# Refining a minibinder against a Pseudomonas N-acetyltransferase

The target is an N-acetyltransferase from Pseudomonas.

Target sequence: MDWFDPLRDFFEHTRRKSPKSTKIEQPVQLVTERESSHPLQFGYPSPTIHAGIYAGSTRVGSIEYGLNPILDRVYVHKIDVDDQHRANGHGLATLKVLHEQHRVPIVPVHIWGSALGFWSKAKSALAKSGGSIAAEIRGEDEMDAETQRWVQLLNAKPVDPVDTSTPNKRRRMR

Starting binder sequence: MIQKPGESDEDYDFRVKLMRARLRVFYARVRREGNEEDVQEFLEVLKASDYVDIQDIYDYLKMLAQ

Folding the sequences together gives this model.
């Protein structure tokens, strides 16, 4: 009887699913223009990314977004399609790019103006593609609660609260 | 994870904790969807990281697979 090798099985499991996977190309691409990261900024130390939305070579809008440090959510702080390019599906296409790139729920932050219709339609459209739009974060209390959510996951104990098998290897994960 | 020259023990412990949390999220995603794009995304993150020990990553993933 062969001994089990979890590392080999992990890579073989992943490889078996790979050959059929394809990413759907979207009609827009995101080009990073600026990043910011400050200790008091939501999601710190992960940066907030300011990107242009491009349809081909034409910049049709902008987006401000970022992940939390554990990379389990994408937060969209602002998505803005230039007036002359509206009603061409660029906003939804942008969210689909984020979904294809990150494969985690998208969280709207501080929806301002009358953007509720856009986000409702985006939720339905992304669900068809296997994505999701999570509940909006509207104020400081909800932002604090979200921070505590991922901080708790950051501190979660998978099997052993302390790696007692390697006390002298704090330079290495165990 | 390899402690950087001059890095405090507290900063190092935070980086280790952060990488473990990200590995748990990544492993859960691979178990749920299981595709090479997930592995390639993970490898791209690692390419940008100084002071990452690939052996430590494999050891932790092996622990999660049990």
């Amino acid at each position: 009887m062969d001994w089990f090798d979890p590392l080999r099985d992990f890579f073989e499991h992943t490889r078996r699913k790979s050959p059929k996977s394809t990413k759907i190309e979207q009609p827009v691409q995101l080009v990073t223009e600026r990043e910011s990261s400050h200790p008091l900024q939501f999601g710190y130390p992960s940066p907030t990314i300011h990107a242009g939305i491009y349809a081909g070579s034409t910049r049709v809008g902008s987006i401000e977004y970022g992940l939390n440090p554990i990379l389990d959510r994408v937060y969209v702080h602002k998505i803005d399609v230039d007036d002359q390019h509206r009603a061409n599906g660029h906003g939804l296409a942008t969210l689909k790019v984020l979904h294809e790139q990150h494969r985690v729920p998208i969280v709207p932050v501080h929806i301002w103006g009358s953007a509720l219709g856009f986000w409702s339609k985006a939720k339905s459209a992304l669900a068809k593609s296997g994505g999701s739009i999570a509940a909006e974060i509207r104020g400081e209390d909800e932002m604090d609660a979200e921070t505590q959510r991922w901080v708790q996951l950051l501190n979660a104990k998978p099997v052993d609260p302390v790696d007692t098998s390697t006390p002298n290897k704090r330079r290495r994960m165990r | 994870m390899i402690q950087k020259p001059g890095e405090s023990d507290e900063d190092y412990d935070f980086r280790v904790k952060l990488m473990r949390a990200r590995l748990r999220v990544f492993y859960a995603r691979v178990r749920r969807e299981g595709n090479e794009e997930d592995v390639q995304e993970f490898l791209e993150v690692l390419k940008a990281s100084d002071y990452v020990d690939i052996q430590d990553i494999y050891d932790y993933l092996k622990m999660l697979a049990q």

All structures here, and all gains or losses in binding, are computed rather than measured.

## Variant 1: V39F

In the starting design, our first baseline, Val39 lies in helix 2 and makes no lasting contact with the target. With phenylalanine there, predicted binding is much weaker. The binder can no longer be placed reliably, which the contacts do not explain. Valine stays.

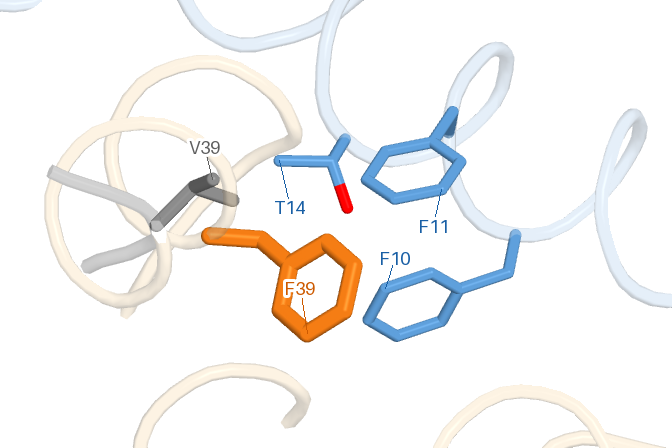
V39F, with the old side chain in gray, the new one in orange, and target residues Phe10, Phe11 and Thr14 in blue. Dashes in these pictures mark polar contacts in a single prediction; the description keeps to bonds found in a majority of the models.

## Variant 2: Y12W/N35L

Neither Tyr12 in binder helix 1 nor Asn35 in helix 2 consistently reaches the target. Replacing both increases predicted affinity, giving a new baseline.

The binder shifts: Trp12 meets target Arg172 and Met173, while Leu35 rests against target Phe10, Phe11 and Thr14. Binder Met19 and Arg22 also gain contact with target Trp3. Leucine plausibly suits the aromatic patch better than polar asparagine, though either substitution could be responsible.

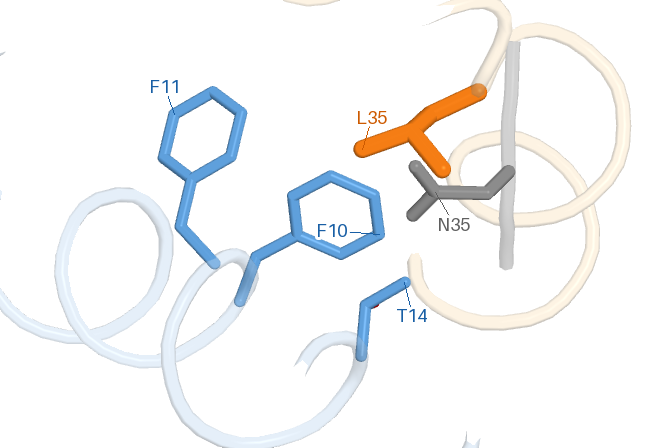
N35L beside target Phe10, Phe11 and Thr14.

## Variant 3: M1F/F26K/R29F

The binder's Met1 grazes target Trp3 and Met173. In helix 1, Phe26 nestles among target Phe4, Leu7, Phe10 and Phe11, while Arg29 lies against target Phe11 and Arg103, near the positive charges of both Arg103 and Arg15.

The modelled interface deteriorates sharply, leaving no dependable binding mode, and the baseline stands. Putting a charged lysine into a hydrophobic cluster is a likely cause, although its effect is not isolated.

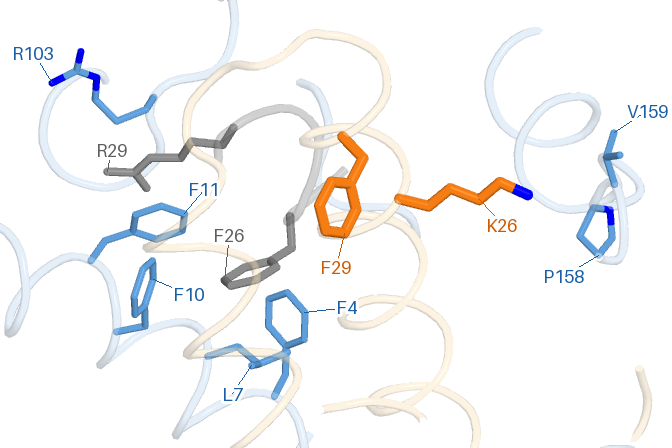
F26K and R29F, with target residues including Phe4, Leu7, Phe10, Phe11 and Arg103.

## Variant 4: R20H/V39F/I57V

Binder Arg20 in helix 1 has no regular partner, Val39 now contacts target Phe10, and Ile57 in helix 3 contacts target Trp3. Predicted binding is stronger, and all three substitutions carry forward.

His20 stays unengaged, Phe39 only brushes target Phe10, and Val57 keeps the Trp3 contact. Elsewhere, some contacts are lost, but binder Asp38 gains a salt bridge to target Lys17, which may contribute. No single substitution can take the credit. Notice that V39F, predicted to be harmful in the starting design, is tolerated in this setting.

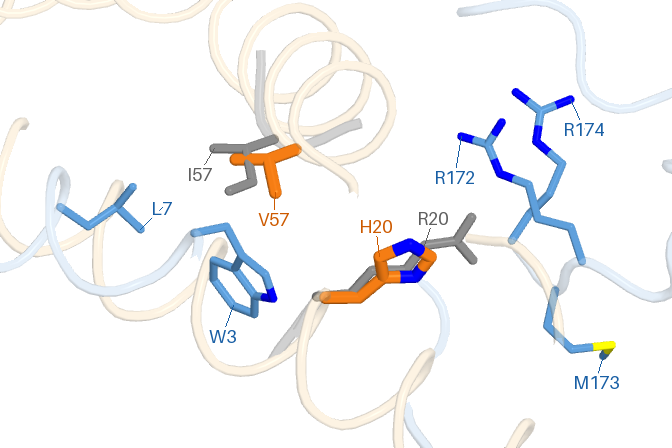
I57V and R20H, with target Trp3, Leu7, Arg172, Met173 and Arg174.

## Variant 5: A48K

Ala48 in binder helix 2 does not engage the target. Lysine is predicted to be harmless but brings no clear gain, so the baseline is kept. The longer side chain finds no partner either, probably remaining in solvent.

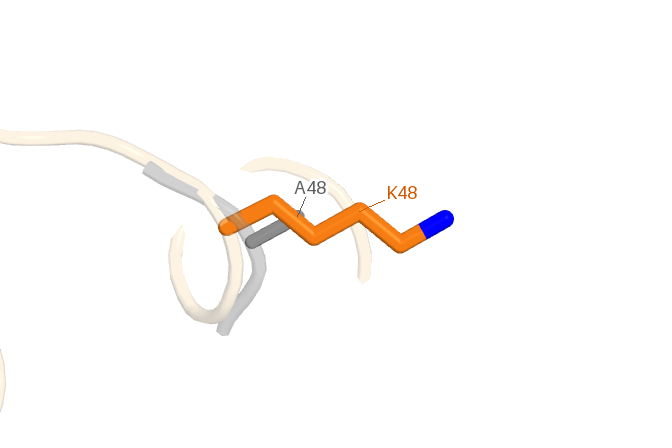
A48K, with no target residue near enough to show.

## Variant 6: K17V

The binder's Lys17, in helix 1, lies along target Leu154 and hydrogen-bonds to target Asn155. Predicted affinity decreases steeply with valine, so lysine is retained. No convincing complex emerges. Short, branched valine cannot make that side-chain hydrogen bond and is less comfortable in a helix, and either could matter.

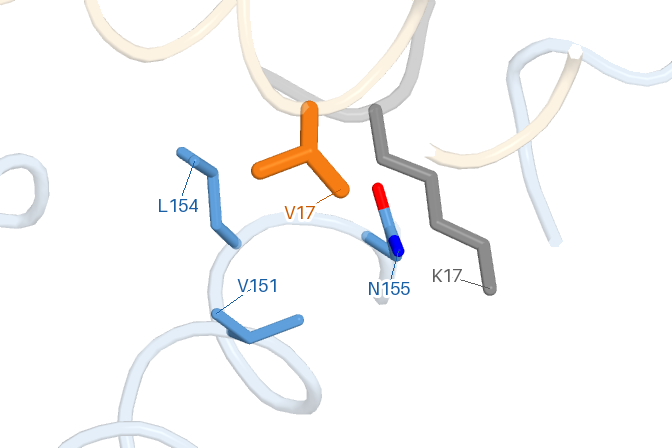
K17V near target Val151, Leu154 and Asn155.

## Variant 7: M1W/M19Q

Binder Met1 lightly touches target Arg172, and Met19 in helix 1 leans on target Trp3. The pair of substitutions is predicted to be harmful and is dropped.

Trp1 merely skims target Arg171, while Gln19 still reaches target Trp3. A polar amide may be a poorer partner for that ring than methionine, but the two effects cannot be separated.

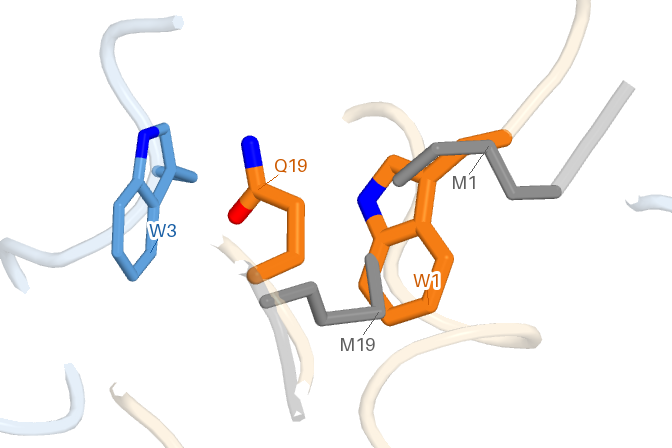
M19Q and M1W, shown with target Trp3.

## Variant 8: W12F/M19F

In binder helix 1, Trp12 contacts target Arg172 and Met19 contacts target Trp3. With phenylalanine at both positions, predicted binding is weaker, and the baseline holds.

Phe19 preserves its contact, but Phe12 loses touch with the target. The smaller ring at position 12 may lack the reach, or position 19 may prefer a flexible side chain.

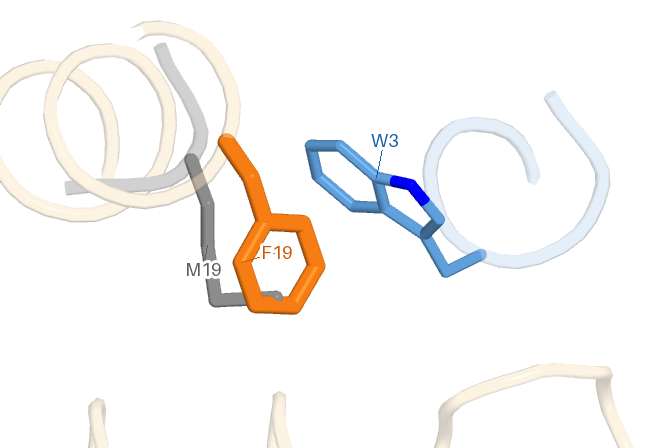
M19F next to target Trp3.

## Variant 9: V57L/D59Q/Y60I

Along binder helix 3, Val57 touches target Trp3, Asp59 has no stable partner, and Tyr60 sits against target Pro158. The modelled interface deteriorates, so none of the substitutions is kept.

Leu57 adds target Leu7, but Gln59 and Ile60 make only glancing contacts with target Pro161 and Val159, respectively. Binder Leu46 and Tyr51 both lose target Pro6. Aromatic rings pair well with proline, so removing Tyr60 may be part of the cost.

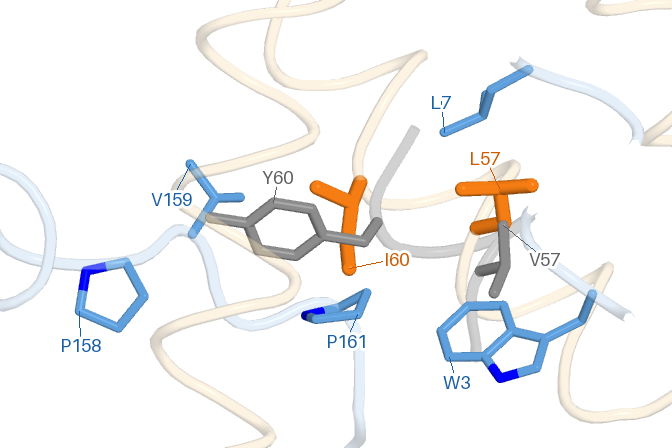
V57L and Y60I, with target Trp3, Leu7, Pro158, Val159 and Pro161.

## Variant 10: L18Y/F26H

In binder helix 1, Leu18 fits among target Pro69, Ile70 and Leu154, and Phe26 among target Leu7, Phe10 and Phe11. Predicted affinity decreases greatly, and the variant is discarded.

Its position on the target becomes uncertain. Tyrosine may crowd the first site, and histidine may be too polar for the second, echoing the earlier lysine.

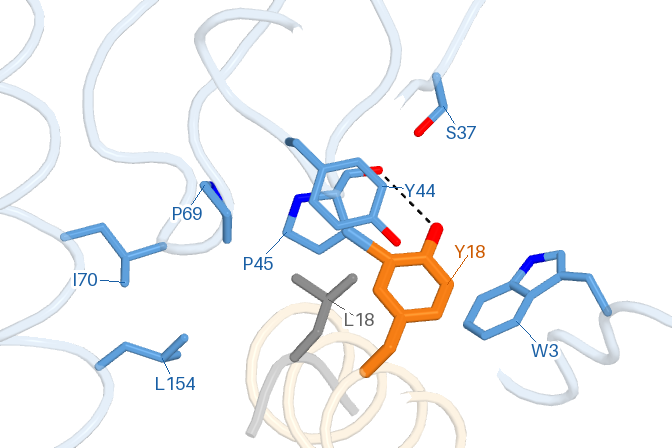
L18Y amid target residues including Pro69, Ile70 and Leu154.

## Variant 11: F14M/Q66F

Phe14 in binder helix 1 spans target Pro45 and Leu154, while the terminal Gln66 contacts target Pro161. Predicted binding weakens, leaving the baseline unchanged.

Met14 retains only the Leu154 contact, Phe66 disengages, and binder Glu33 loses its salt bridge to target Arg103. Any of these losses could contribute.

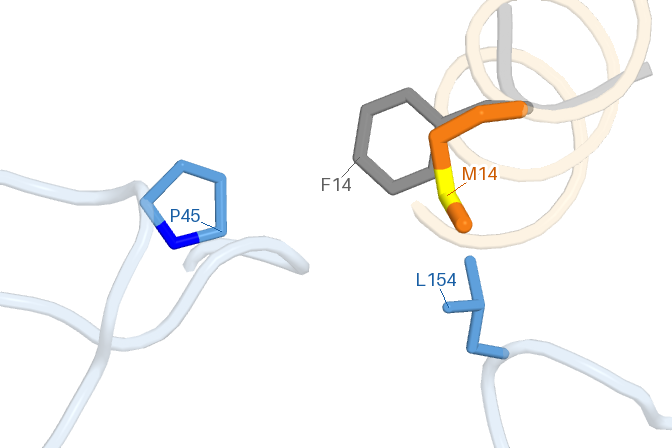
F14M with target Pro45 and Leu154.

## Variant 12: F42L

Phe42 in binder helix 2 touches target Pro6, Leu7 and Phe10. With leucine, the modelled interface improves, and this becomes the baseline.

Leu42 contacts only target Phe10, while binder Ile54 gains target Trp3 and binder Tyr51 loses target Pro6. A smaller hydrophobic side chain may let the surrounding helices settle more comfortably.

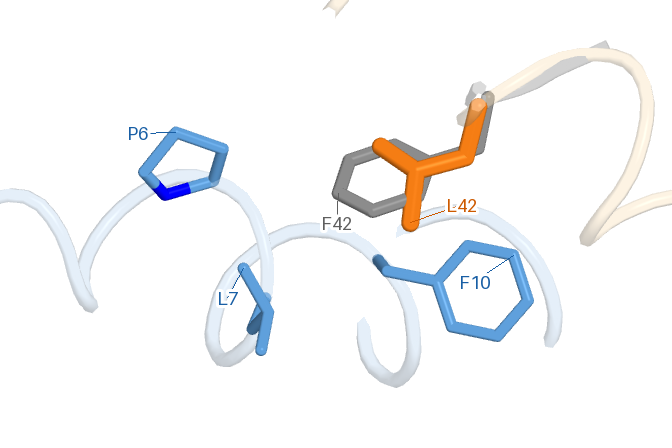
F42L beside target Pro6, Leu7 and Phe10.

## Variant 13: M1V/Q66W

At the binder's two ends, Met1 brushes target Trp3 and Arg172, and Gln66 grazes target Val162. Replacing them is predicted to be very harmful, so both stay. The variant has no reliable docked arrangement, a result that such faint contacts do not account for.

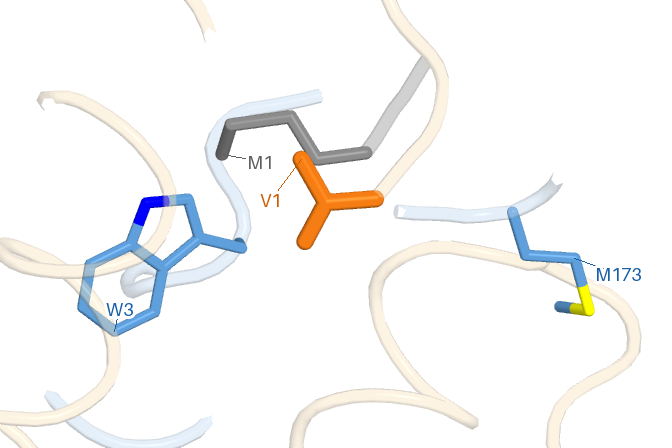
M1V with target Trp3 and Met173.

## Variant 14: V25M/R29K/E41L

In binder helix 1, Val25 meets target Asp72 and Arg29 meets target Phe11 and Arg103. Glu41 in helix 2 forms a salt bridge with target Lys17. Predicted binding is far weaker, and the baseline remains.

The new complex is too uncertain to read contacts from. Losing the charge pair, crowding position 25 and removing arginine's flat surface are all possible causes.

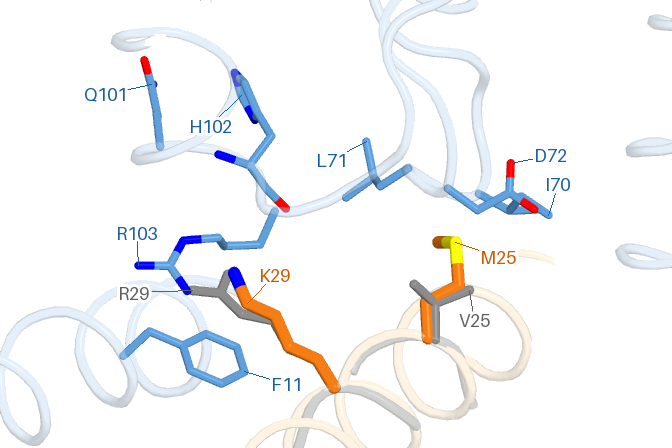
R29K and V25M, with target residues including Phe11, Asp72 and Arg103.

## Variant 15: L23A/A48K

Leu23 in binder helix 1 contacts target Trp3 and Leu7, whereas Ala48 remains unengaged. The combination is predicted to be helpful and joins the baseline.

Neither new residue holds a contact with the target, but binder Met1 settles against target Trp3 and binder Val57 reaches target Leu7. Since A48K alone was neutral on an earlier baseline, L23A probably drives the gain, perhaps by making room for these other side chains.

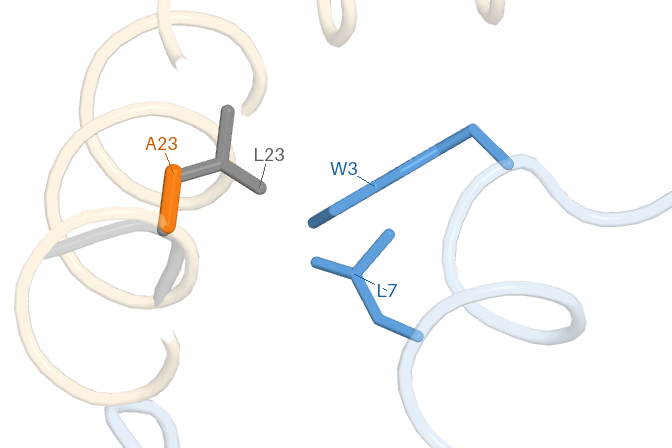
L23A near target Trp3 and Leu7.

## Variant 16: R24M/D56Y

Arg24 in binder helix 1 hydrogen-bonds to the backbone of target Leu153, while Asp56 in helix 3 has no persistent partner. The modelled interface deteriorates severely, and neither substitution is adopted.

Met24 loses contact, Tyr56 only skims target Met173, and binder Met63 leaves target Pro158. The missing hydrogen bond is a plausible cause, though D56Y may share the blame.

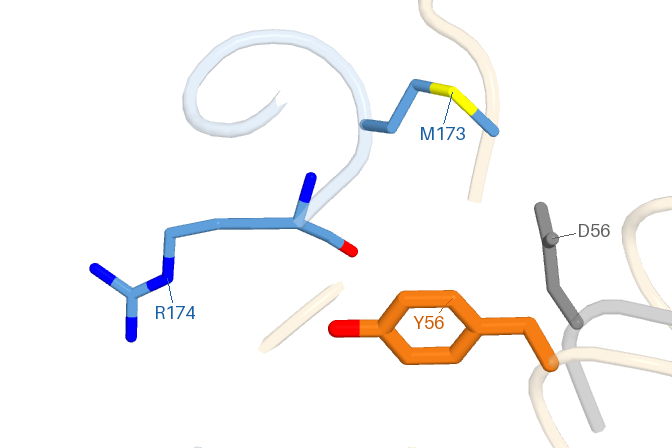
D56Y with target Met173 and Arg174.

## Variant 17: R32G/L35F

Arg32, late in binder helix 1, hydrogen-bonds to the backbone of target Arg103, and Leu35 rests on target Phe10 and Phe11. Predicted affinity decreases, so the baseline is retained.

The binder sits differently, with neither new residue engaging the target. Glycine removes the hydrogen-bonding side chain and may loosen the helix, while phenylalanine may be too bulky for leucine's place.

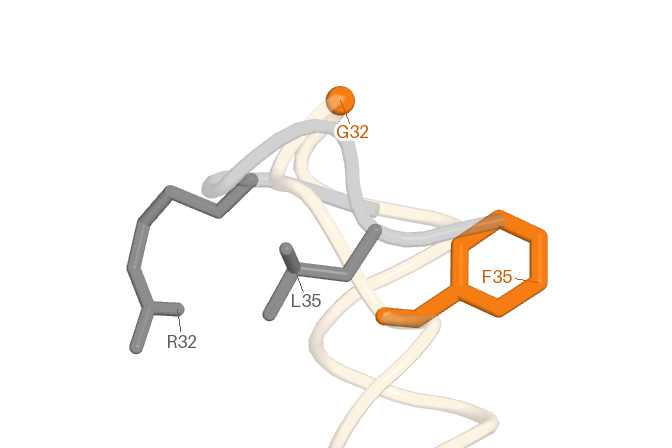
L35F and R32G, with no target residue within drawing range.

## What this target wants from a binder

The best design is variant 15, carrying Y12W/R20H/L23A/N35L/V39F/F42L/A48K/I57V. Its modelled interface is confident, and its predicted binding is much stronger than that of the starting design.

Final binder sequence: MIQKPGESDEDWDFRVKLMHARARVFYARVRREGLEEDFQELLEVLKKSDYVDIQDVYDYLKMLAQ

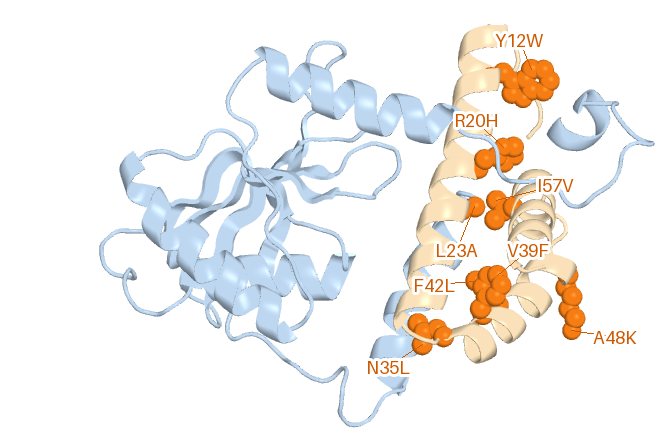
The final complex, with the target in pale blue, the binder in pale orange, and side chains that differ from the start as orange spheres.

The predictions favor hydrophobic cover for the target's N-terminal region. Binder Phe26, Val30, Leu35 and Leu42 gather around target Phe10, while binder Met1, Met19, Ile54 and Val57 meet target Trp3. Bigger is not always better here: leucine is preferred to phenylalanine at binder position 42, and alanine apparently to leucine at 23.

They also favor keeping the binder's nonpolar Phe14, Leu18 and Ala21 against target Leu154, and its Tyr60 and Met63 against target Pro158. Long polar side chains supply the hydrogen bonds: binder Lys17 to target Asn155, and binder Arg22, Arg24 and Arg32 to the target backbone at Pro69, Leu153 and Arg103. The binder's acidic Glu33 and Asp38 pair with target Arg103 and Lys17, respectively.

The clearest thing to avoid is trading binder Lys17 for a short nonpolar residue such as valine. With less certainty, because the substitutions came in groups, the predictions also disfavor polar residues at binder position 26, larger rings at 18 and 35, removal of the backbone-binding arginines, and replacement of the terminal residues.